The target is an ASCH domain-containing protein from Empedobacter, possibly a single domain of it.

Target sequence: MTNLFQANPNQYFSLIGKSVNDELFQSFQTEFESDISEQNIPQGKIVLYKEKGISVKIVDEMIVSIKFYLSPNPICKVYEGQNIFDLNRNIDETQVRKSNDYQRIINNDPNRLANDYSRLNCLFSFDSMTGEFLTIEILNKL

Starting nanobody, numbered sequentially along the chain: QVQLQESGGGLVQAGGSLRLSCAASGNFFSLNTYGWYRQAPGKEREFVAAISSGGSTKYADSVKGRFTISRDNAKNTVYLQMNSLKPEDTAVYYCASSNGDYWGQGTQVTVSS

Predicted structure:
Amino acid sequence: MTNLFQANPNQYFSLIGKSVNDELFQSFQTEFESDISEQNIPQGKIVLYKEKGISVKIVDEMIVSIKFYLSPNPICKVYEGQNIFDLNRNIDETQVRKSNDYQRIINNDPNRLANDYSRLNCLFSFDSMTGEFLTIEILNKL
Amino acid sequence: QVQLQESGGGLVQAGGSLRLSCAASGNFFSLNTYGWYRQAPGKEREFVAAISSGGSTKYADSVKGRFTISRDNAKNTVYLQMNSLKPEDTAVYYCASSNGDYWGQGTQVTVSS
């Protein structure tokens, strides 16, 4: 019943690599009892917390990533919690592209609708046509 | 639970036309970029076309002049008009949004010679 994650966003990083049976993830699920949607993927599933603007990717019963949705979209509400990793959600792609702190990620699908940048085990995604800041995703490794 | 749903695929003769639809559920359709991708058997998924919230469009070179992407914000729907179809266009076509990890089941397009 606490706000362990919402009051301390660094706790989201602690979920990465945990089993779905770990007490920390059970605390997360209790705190985020919202409109939940699940989608199966080849390697596991994605759990979407629609009212909170968060999704969790689970592979082999392990939490491999947590994604935060930062712009209006038809999938879920915008994440309105505290900044993740002290990052200002108002950063635009031009600032990120010029910064030595971010590395552009060139994936095997160059036609993806988003431009991706990495920093400190987080992936920052921007709309490739408009430059809008779309998501932050906490990953185990990039 | 599907947030994007593709329809309109089928079997068509070379030189023919098809119109694909992608119905989006939820709010804020008009604020997002949407696109179409396709995947032929044994090949990697490839970009086909995209349309931004402002109406700007982008096309893969292989479909320019033959395919037209459009959107109807009142119906929360994105369309792909495919003209002058070739056997090489045979694939499963998927709709996606720029801020979603979710893809529909796709719609099969088969172009016979």

All structures here, and every verdict on whether an edit helps, harms or maintains binding, come from computation rather than measurement.

## Round 1: I51L and S98D

What happens if the binder takes I51L in CDR2 and S98D in CDR3?

Result: Predicted binding is weaker than for the starting design, which remains the baseline. The binder's I51 only brushes the target's M129, while its S98 hydrogen-bonds to the target's D127. The variant cannot be placed reliably on the target. An aspartate facing D127 could cause charge repulsion, but the two edits are not tested separately.

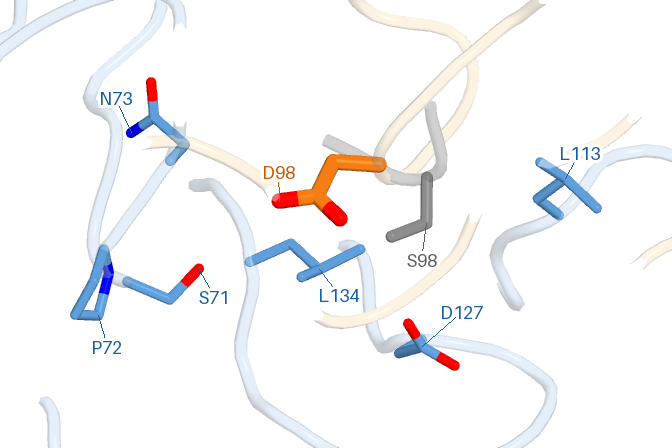
S98D laid onto the earlier pose near target D127, L113 and L134, with the old side chain gray, the new one orange and target residues blue. Here and below, any dashes link polar atoms that lie close in one sampled model; the description keeps to bonds found in a majority of the models.

## Round 2: S52L

What does S52L do to CDR2?

Result: The edit is predicted to weaken binding. In the baseline, the small serine rests against the target's M129. Leucine might seem a natural partner for methionine, yet it yields no dependable model of the complex, perhaps because space here is tight.

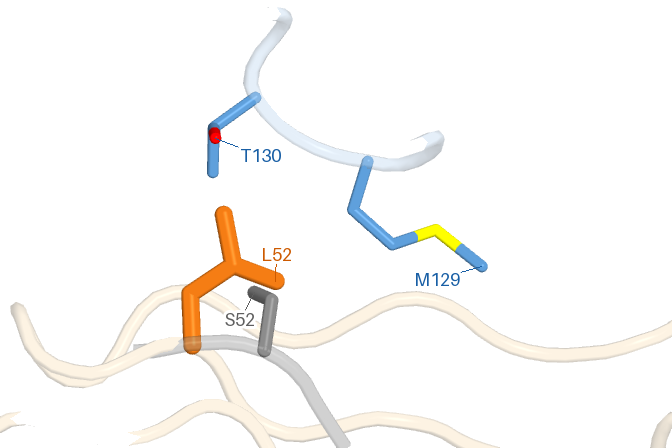
S52L beside target M129 and T130.

## Round 3: G26A and S52G

How does the binder fare with G26A in CDR1 and S52G in CDR2?

Result: The pair underperforms the baseline in silico, and its placement is uncertain. Glycine at binder position 52 removes the side chain beside the target's M129, while alanine restricts the backbone where G26 grazes the target's P74. Either edit could be responsible.

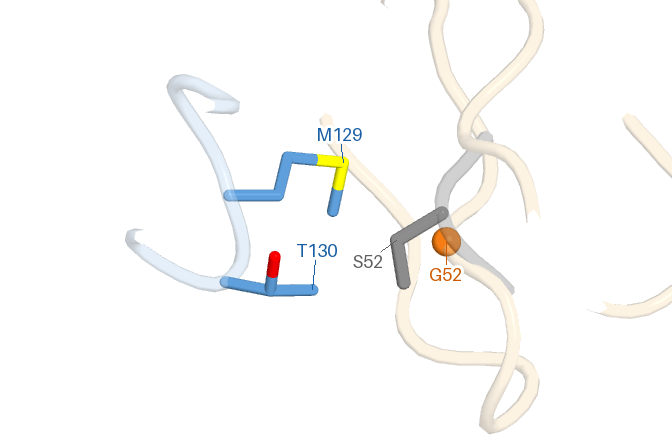
S52G with target M129 and T130.

## Round 4: T33V

What follows from T33V in CDR1?

Result: Predicted affinity falls. The binder's T33 hydrogen-bonds to the target's D127 and lies against M129. Valine has nearly the same shape but no hydroxyl, so although no reliable pose emerges, losing that bond is a likely explanation.

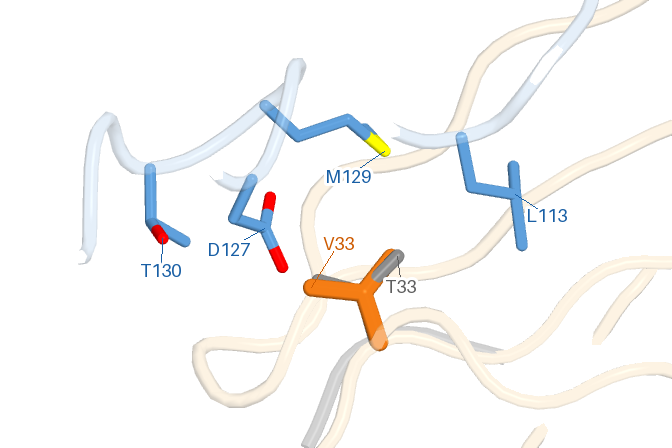
T33V laid onto the earlier pose near target L113, D127, M129 and T130.

## Round 5: K58R

Does K58R, in CDR2, make a difference?

Result: Predicted binding is essentially unchanged, and the baseline keeps K58. Lysine hardly reaches the target's M129, whereas arginine leans on it and hydrogen-bonds to both the backbone and side chain of the target's S128. New contacts do not guarantee a gain, possibly because water competes well for such bonds.

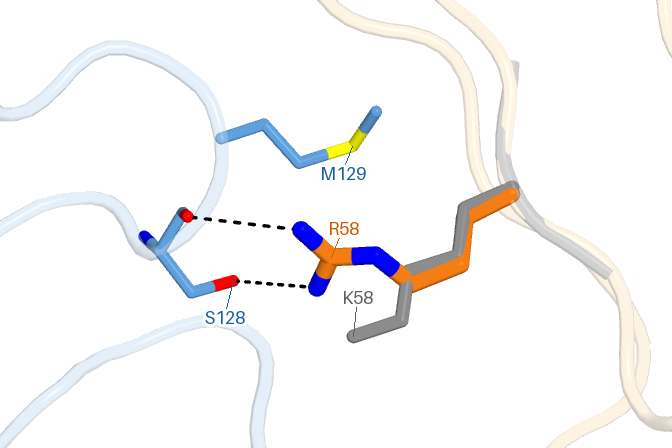
K58R beside target S128 and M129.

## Round 6: S53G and D101N

What about S53G in CDR2 together with D101N in CDR3?

Result: This combination is predicted to diminish binding, and it gives no trustworthy pose. The binder's S53 only skims the target's T130, but its D101 forms a salt bridge with the target's K67. Neutral asparagine cannot make that bridge, which makes it the likelier cause, though S53G may contribute.

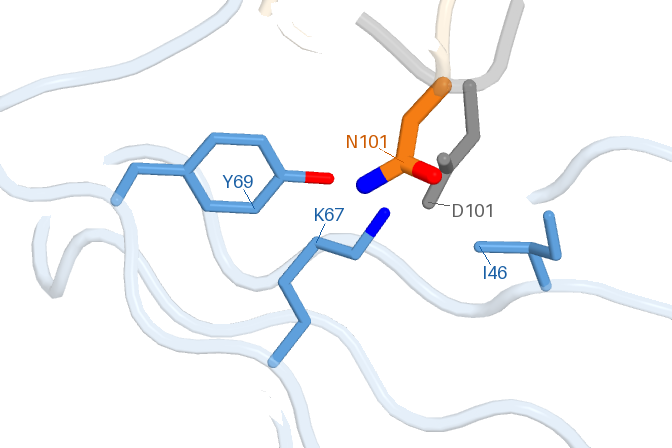
D101N laid onto the earlier pose near target I46, K67 and Y69.

## Round 7: D101H

How does CDR3 respond to D101H alone?

Result: Predicted binding is weaker, with no convincing placement on the target. Histidine is bulkier than aspartate and offers the target's K67 no negative charge. With only one edit involved, this supports the inference that the salt bridge matters.

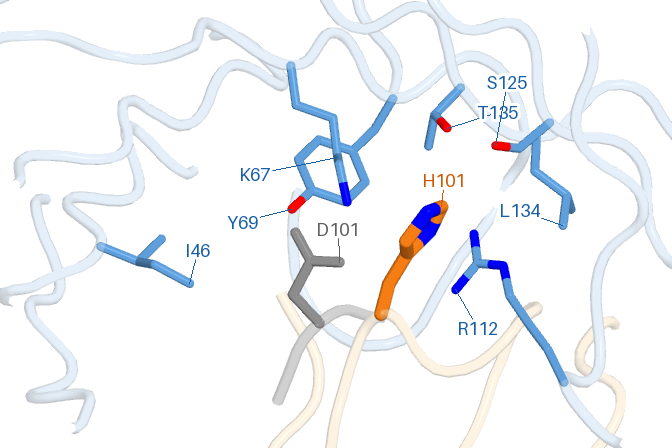
D101H laid onto the earlier pose near target I46, K67, Y69 and R112.

## Round 8: N99Q and Y102F

What comes of two CDR3 edits, N99Q and Y102F?

Result: Predicted affinity rises sharply, and this variant becomes the baseline. The binder's N99 makes only glancing contacts, whereas glutamine, one carbon longer, settles against the target's Y69, N73 and I75. F102 keeps tyrosine's contacts with the target's Q39, L48 and I75 and adds I46, a largely hydrophobic patch that plausibly suits a ring without a hydroxyl.

Elsewhere, the binder's A50, S97 and D101 gain contacts with the target's L113, P74 and I46 respectively, while its T33 leaves M129. This round cannot divide the credit between the edits.

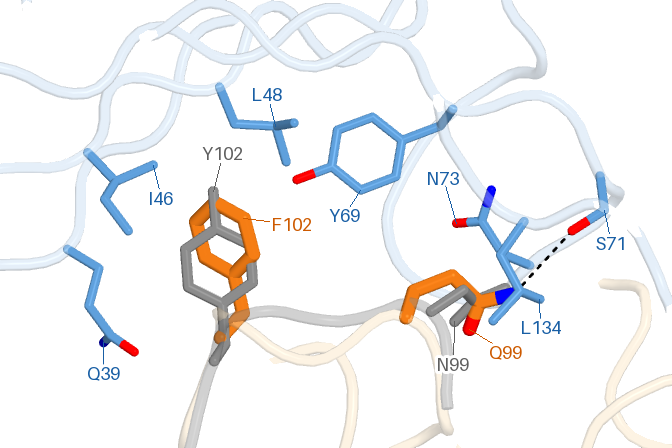
N99Q and Y102F among target Q39, I46, L48, Y69 and N73.

## Round 9: S52R

What is the effect of S52R on this baseline?

Result: Predicted binding is much weaker. A compact serine against the target's M129 gives way to a long, charged arginine, and the complex can no longer be modelled with confidence. As with leucine, crowding is a possible reason.

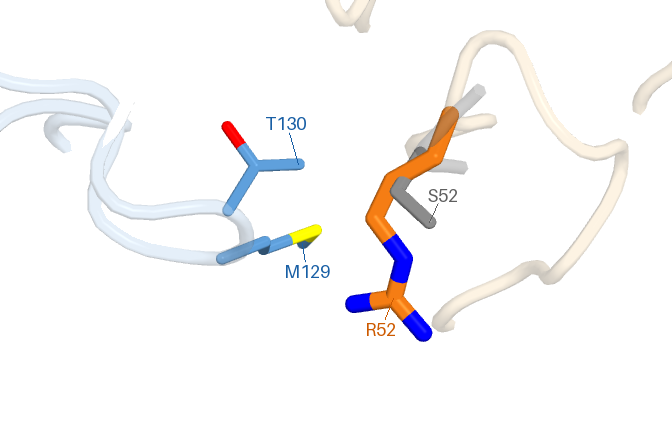
S52R beside target M129 and T130.

## Round 10: S98A

Where does S98A, in CDR3, leave the design?

Result: The edit is predicted to strengthen binding and joins the baseline. Serine's hydrogen bond to the target's D127 disappears, and alanine only lightly touches L113, D127 and L134. The contacts do not readily explain the gain, though a small nonpolar group may sit better near those target leucines than a polar or charged one.

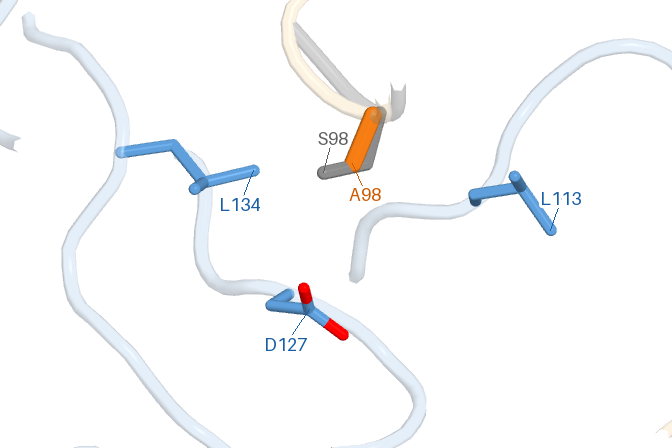
S98A near target L113, D127 and L134.

## Round 11: Q99N

What if Q99N restores the original residue in CDR3?

Result: The variant underperforms by a wide margin in silico, so Q99 stays. Asparagine keeps the hydrogen bond that glutamine now makes to the target's S71, along with the N73 contact. It picks up the target's L134, and the binder's A98 meets L113, but contact with the target's Y69 is lost. This reversal isolates position 99 and suggests that glutamine's extra reach matters.

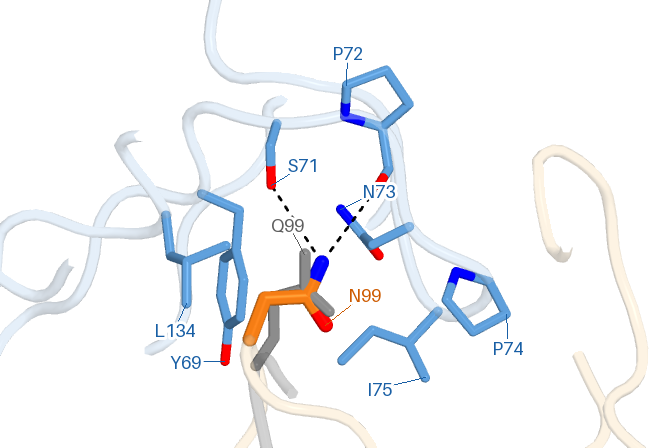
Q99N among target Y69, S71, N73 and L134.

## Round 12: N32T

How does N32T in CDR1 play out?

Result: Predicted binding is stronger, and T32 is carried into the baseline. Asparagine hydrogen-bonds to the backbone of the target's P72, whereas threonine merely grazes P72, N73, P74, D127 and E132. Meanwhile, the binder's Q3, F28 and Q99 gain contacts with the target's I75, P74 and L134 respectively. The benefit may therefore be indirect, with threonine letting the surrounding residues seat better.

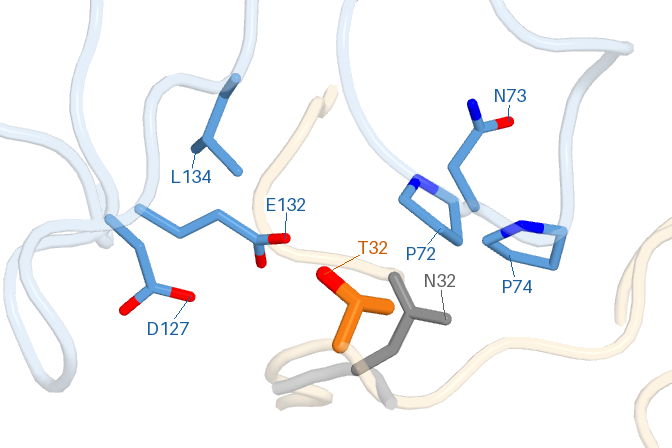
N32T near target P72, N73, P74, D127 and E132.

## Round 13: S52K

What does S52K bring to CDR2?

Result: Predicted affinity falls steeply. Lysine lies against the target's T130 instead of M129, and the binder moves. Its V2 and T32 find new contacts along the target's P72–P74 loop, but Q3 loses I75, L4 loses P74, and S30 loses its hydrogen bond to the backbone of N73. A long side chain at position 52 appears hard to fit without disturbing distant contacts.

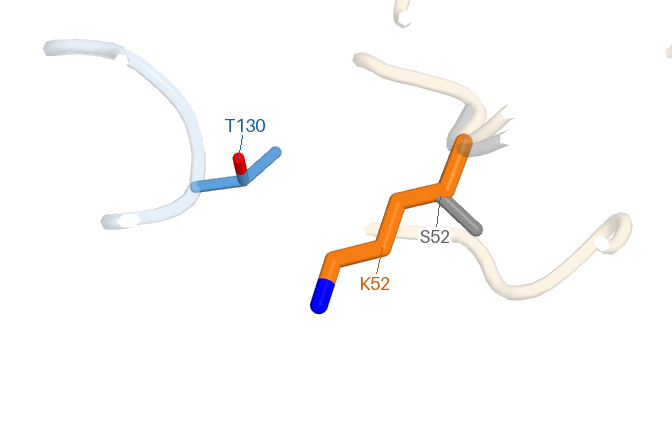
S52K beside target T130, with the old binder laid onto the new pose.

## Round 14: I51D

How does I51D in CDR2 compare with the baseline?

Result: It is predicted to weaken binding, although neither residue makes lasting contact with the target. The binder's F28 trades the target's P74, C76 and K77 for P72, while its L31 and T32 gain P72 and P74 respectively. Position 51 usually points into a nanobody's core, so a charge there may unsettle the neighbouring loops.

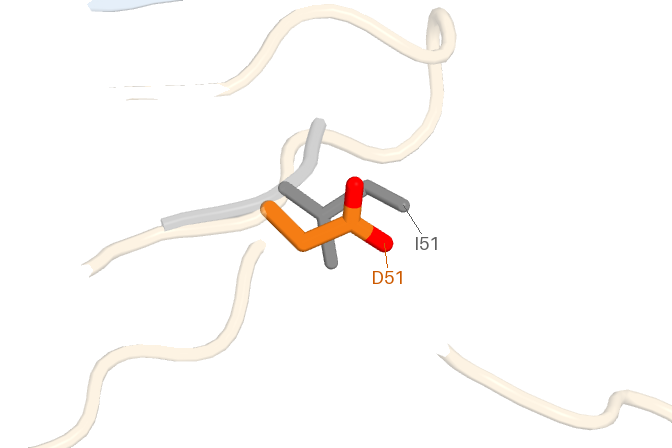
I51D, with no target residue close enough to be drawn.

## Round 15: T33F

What happens with T33F in CDR1?

Result: The edit is predicted to diminish binding greatly, and no reliable pose is found. Like valine, phenylalanine cannot replace threonine's hydrogen bond to the target's D127, and its large ring may also crowd the site.

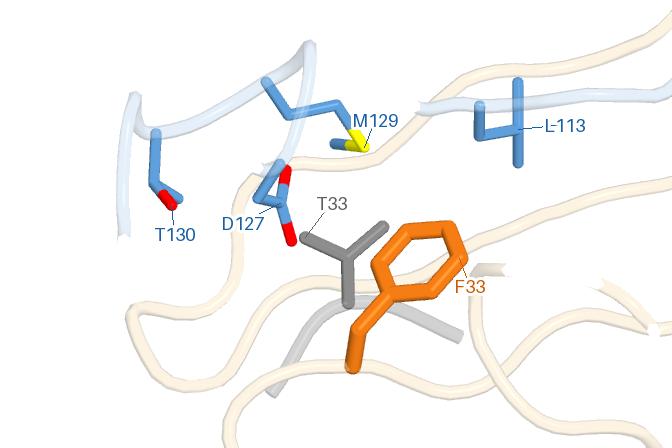
T33F near target L113, D127, M129 and T130.

## Round 16: Y34W and D101K

What is the outcome of Y34W in CDR1 with D101K in CDR3?

Result: Predicted binding is far weaker. Tryptophan preserves tyrosine's contact with the target's P74. Lysine, however, gives up the target's I46 and the K67 salt bridge, and brings a positive charge close to the target's R112. The binder's L31 and F47 gain contacts, while its Q3 and S30 lose them. Charge reversal is the more plausible cause, but Y34W is not tested alone.

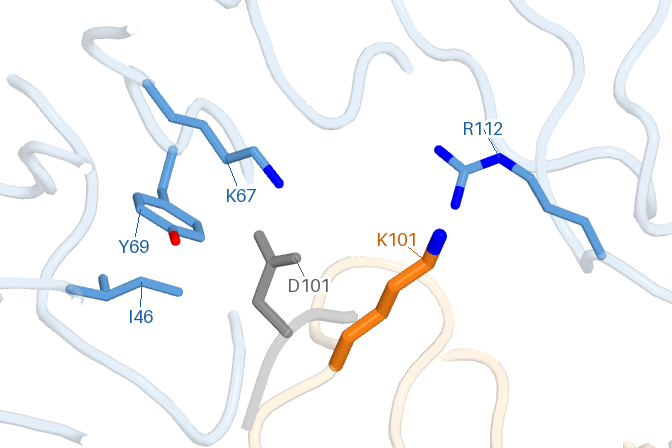
D101K near target I46, K67, Y69 and R112.

## Round 17: S97D and D101N

How do S97D and D101N behave together in CDR3?

Result: Predicted affinity drops substantially. D97 loses serine's contact with the target's P74, and N101 leaves I46 and only brushes K67. The binder's A98 gains a backbone hydrogen bond with the target's L113, but its S30 and R45 lose their bonds to N73 and N111 respectively. An acid elsewhere in the loop does not appear to replace D101, though either edit could do harm.

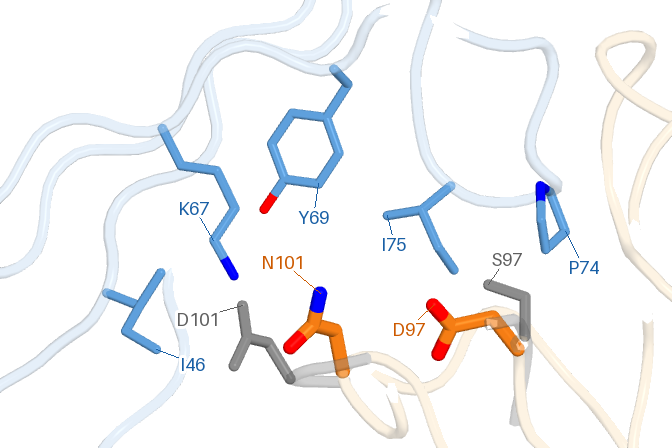
D101N and S97D near target I46, K67, P74 and I75.

## Round 18: Q99W and D101T

What do Q99W and D101T do to CDR3?

Result: The pair underperforms heavily in silico, and the baseline stands. Tryptophan spreads across the target's Y69, S71, N73–I75, L134 and T135, but lacks glutamine's hydrogen bond to S71. T101 holds neither I46 nor K67. The binder repositions, with its Q3, L4 and F28 losing contacts at the target's P74 and I75, and F28 moving to P72 and N73. Broader contact does not offset these losses, and neither edit can be blamed alone.

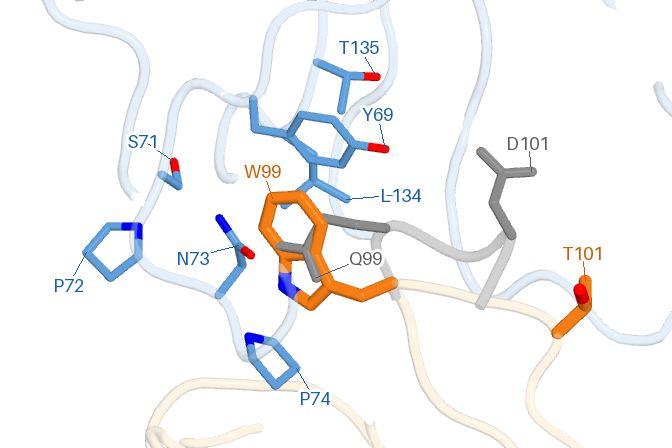
Q99W and D101T with target Y69, S71, N73, P74 and L134.

## What the target asks of a binder

The best design comes from round 12 and carries N32T, S98A, N99Q and Y102F. Its modelled interface is confident, and its predicted binding is far stronger than the starting design's.

Final sequence: QVQLQESGGGLVQAGGSLRLSCAASGNFFSLTTYGWYRQAPGKEREFVAAISSGGSTKYADSVKGRFTISRDNAKNTVYLQMNSLKPEDTAVYYCASAQGDFWGQGTQVTVSS

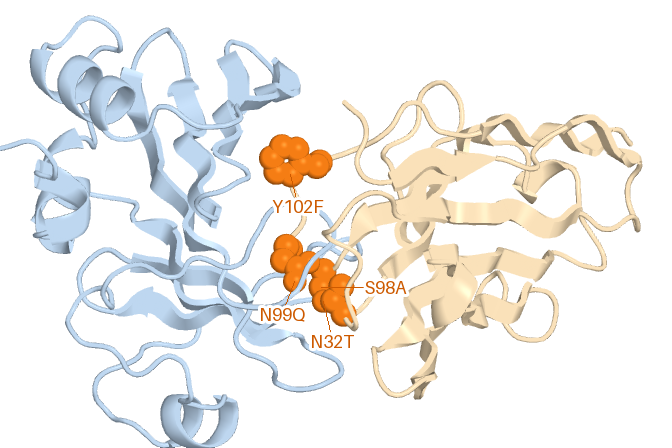
The final complex, target pale blue and binder pale orange, with side chains that differ from the start as orange spheres.

In CDR3, the predictions favor glutamine at 99, reaching the target's Y69 and bonding to S71, and aspartate at 101, paired with the target's K67. Phenylalanine at 102 covers the target's I46, L48 and I75, though its separate contribution is untested. A small, nonpolar alanine is preferred at 98.

Elsewhere on the binder, they favor a hydroxyl at 33 for the target's D127, threonine at 32, hydrophobic isoleucine at 51, and serine at 52 beside the target's M129. The binder's Q3, L4, F28, S30 and Y34 hold the target's P72–K77 loop, while its framework residues Y37, R45 and F47 hydrogen-bond to the target's N111.

The predictions argue against bulk at binder position 52, nonpolar replacements at 33, a negative charge at 51, a shorter side chain at 99, and removing the acid at 101.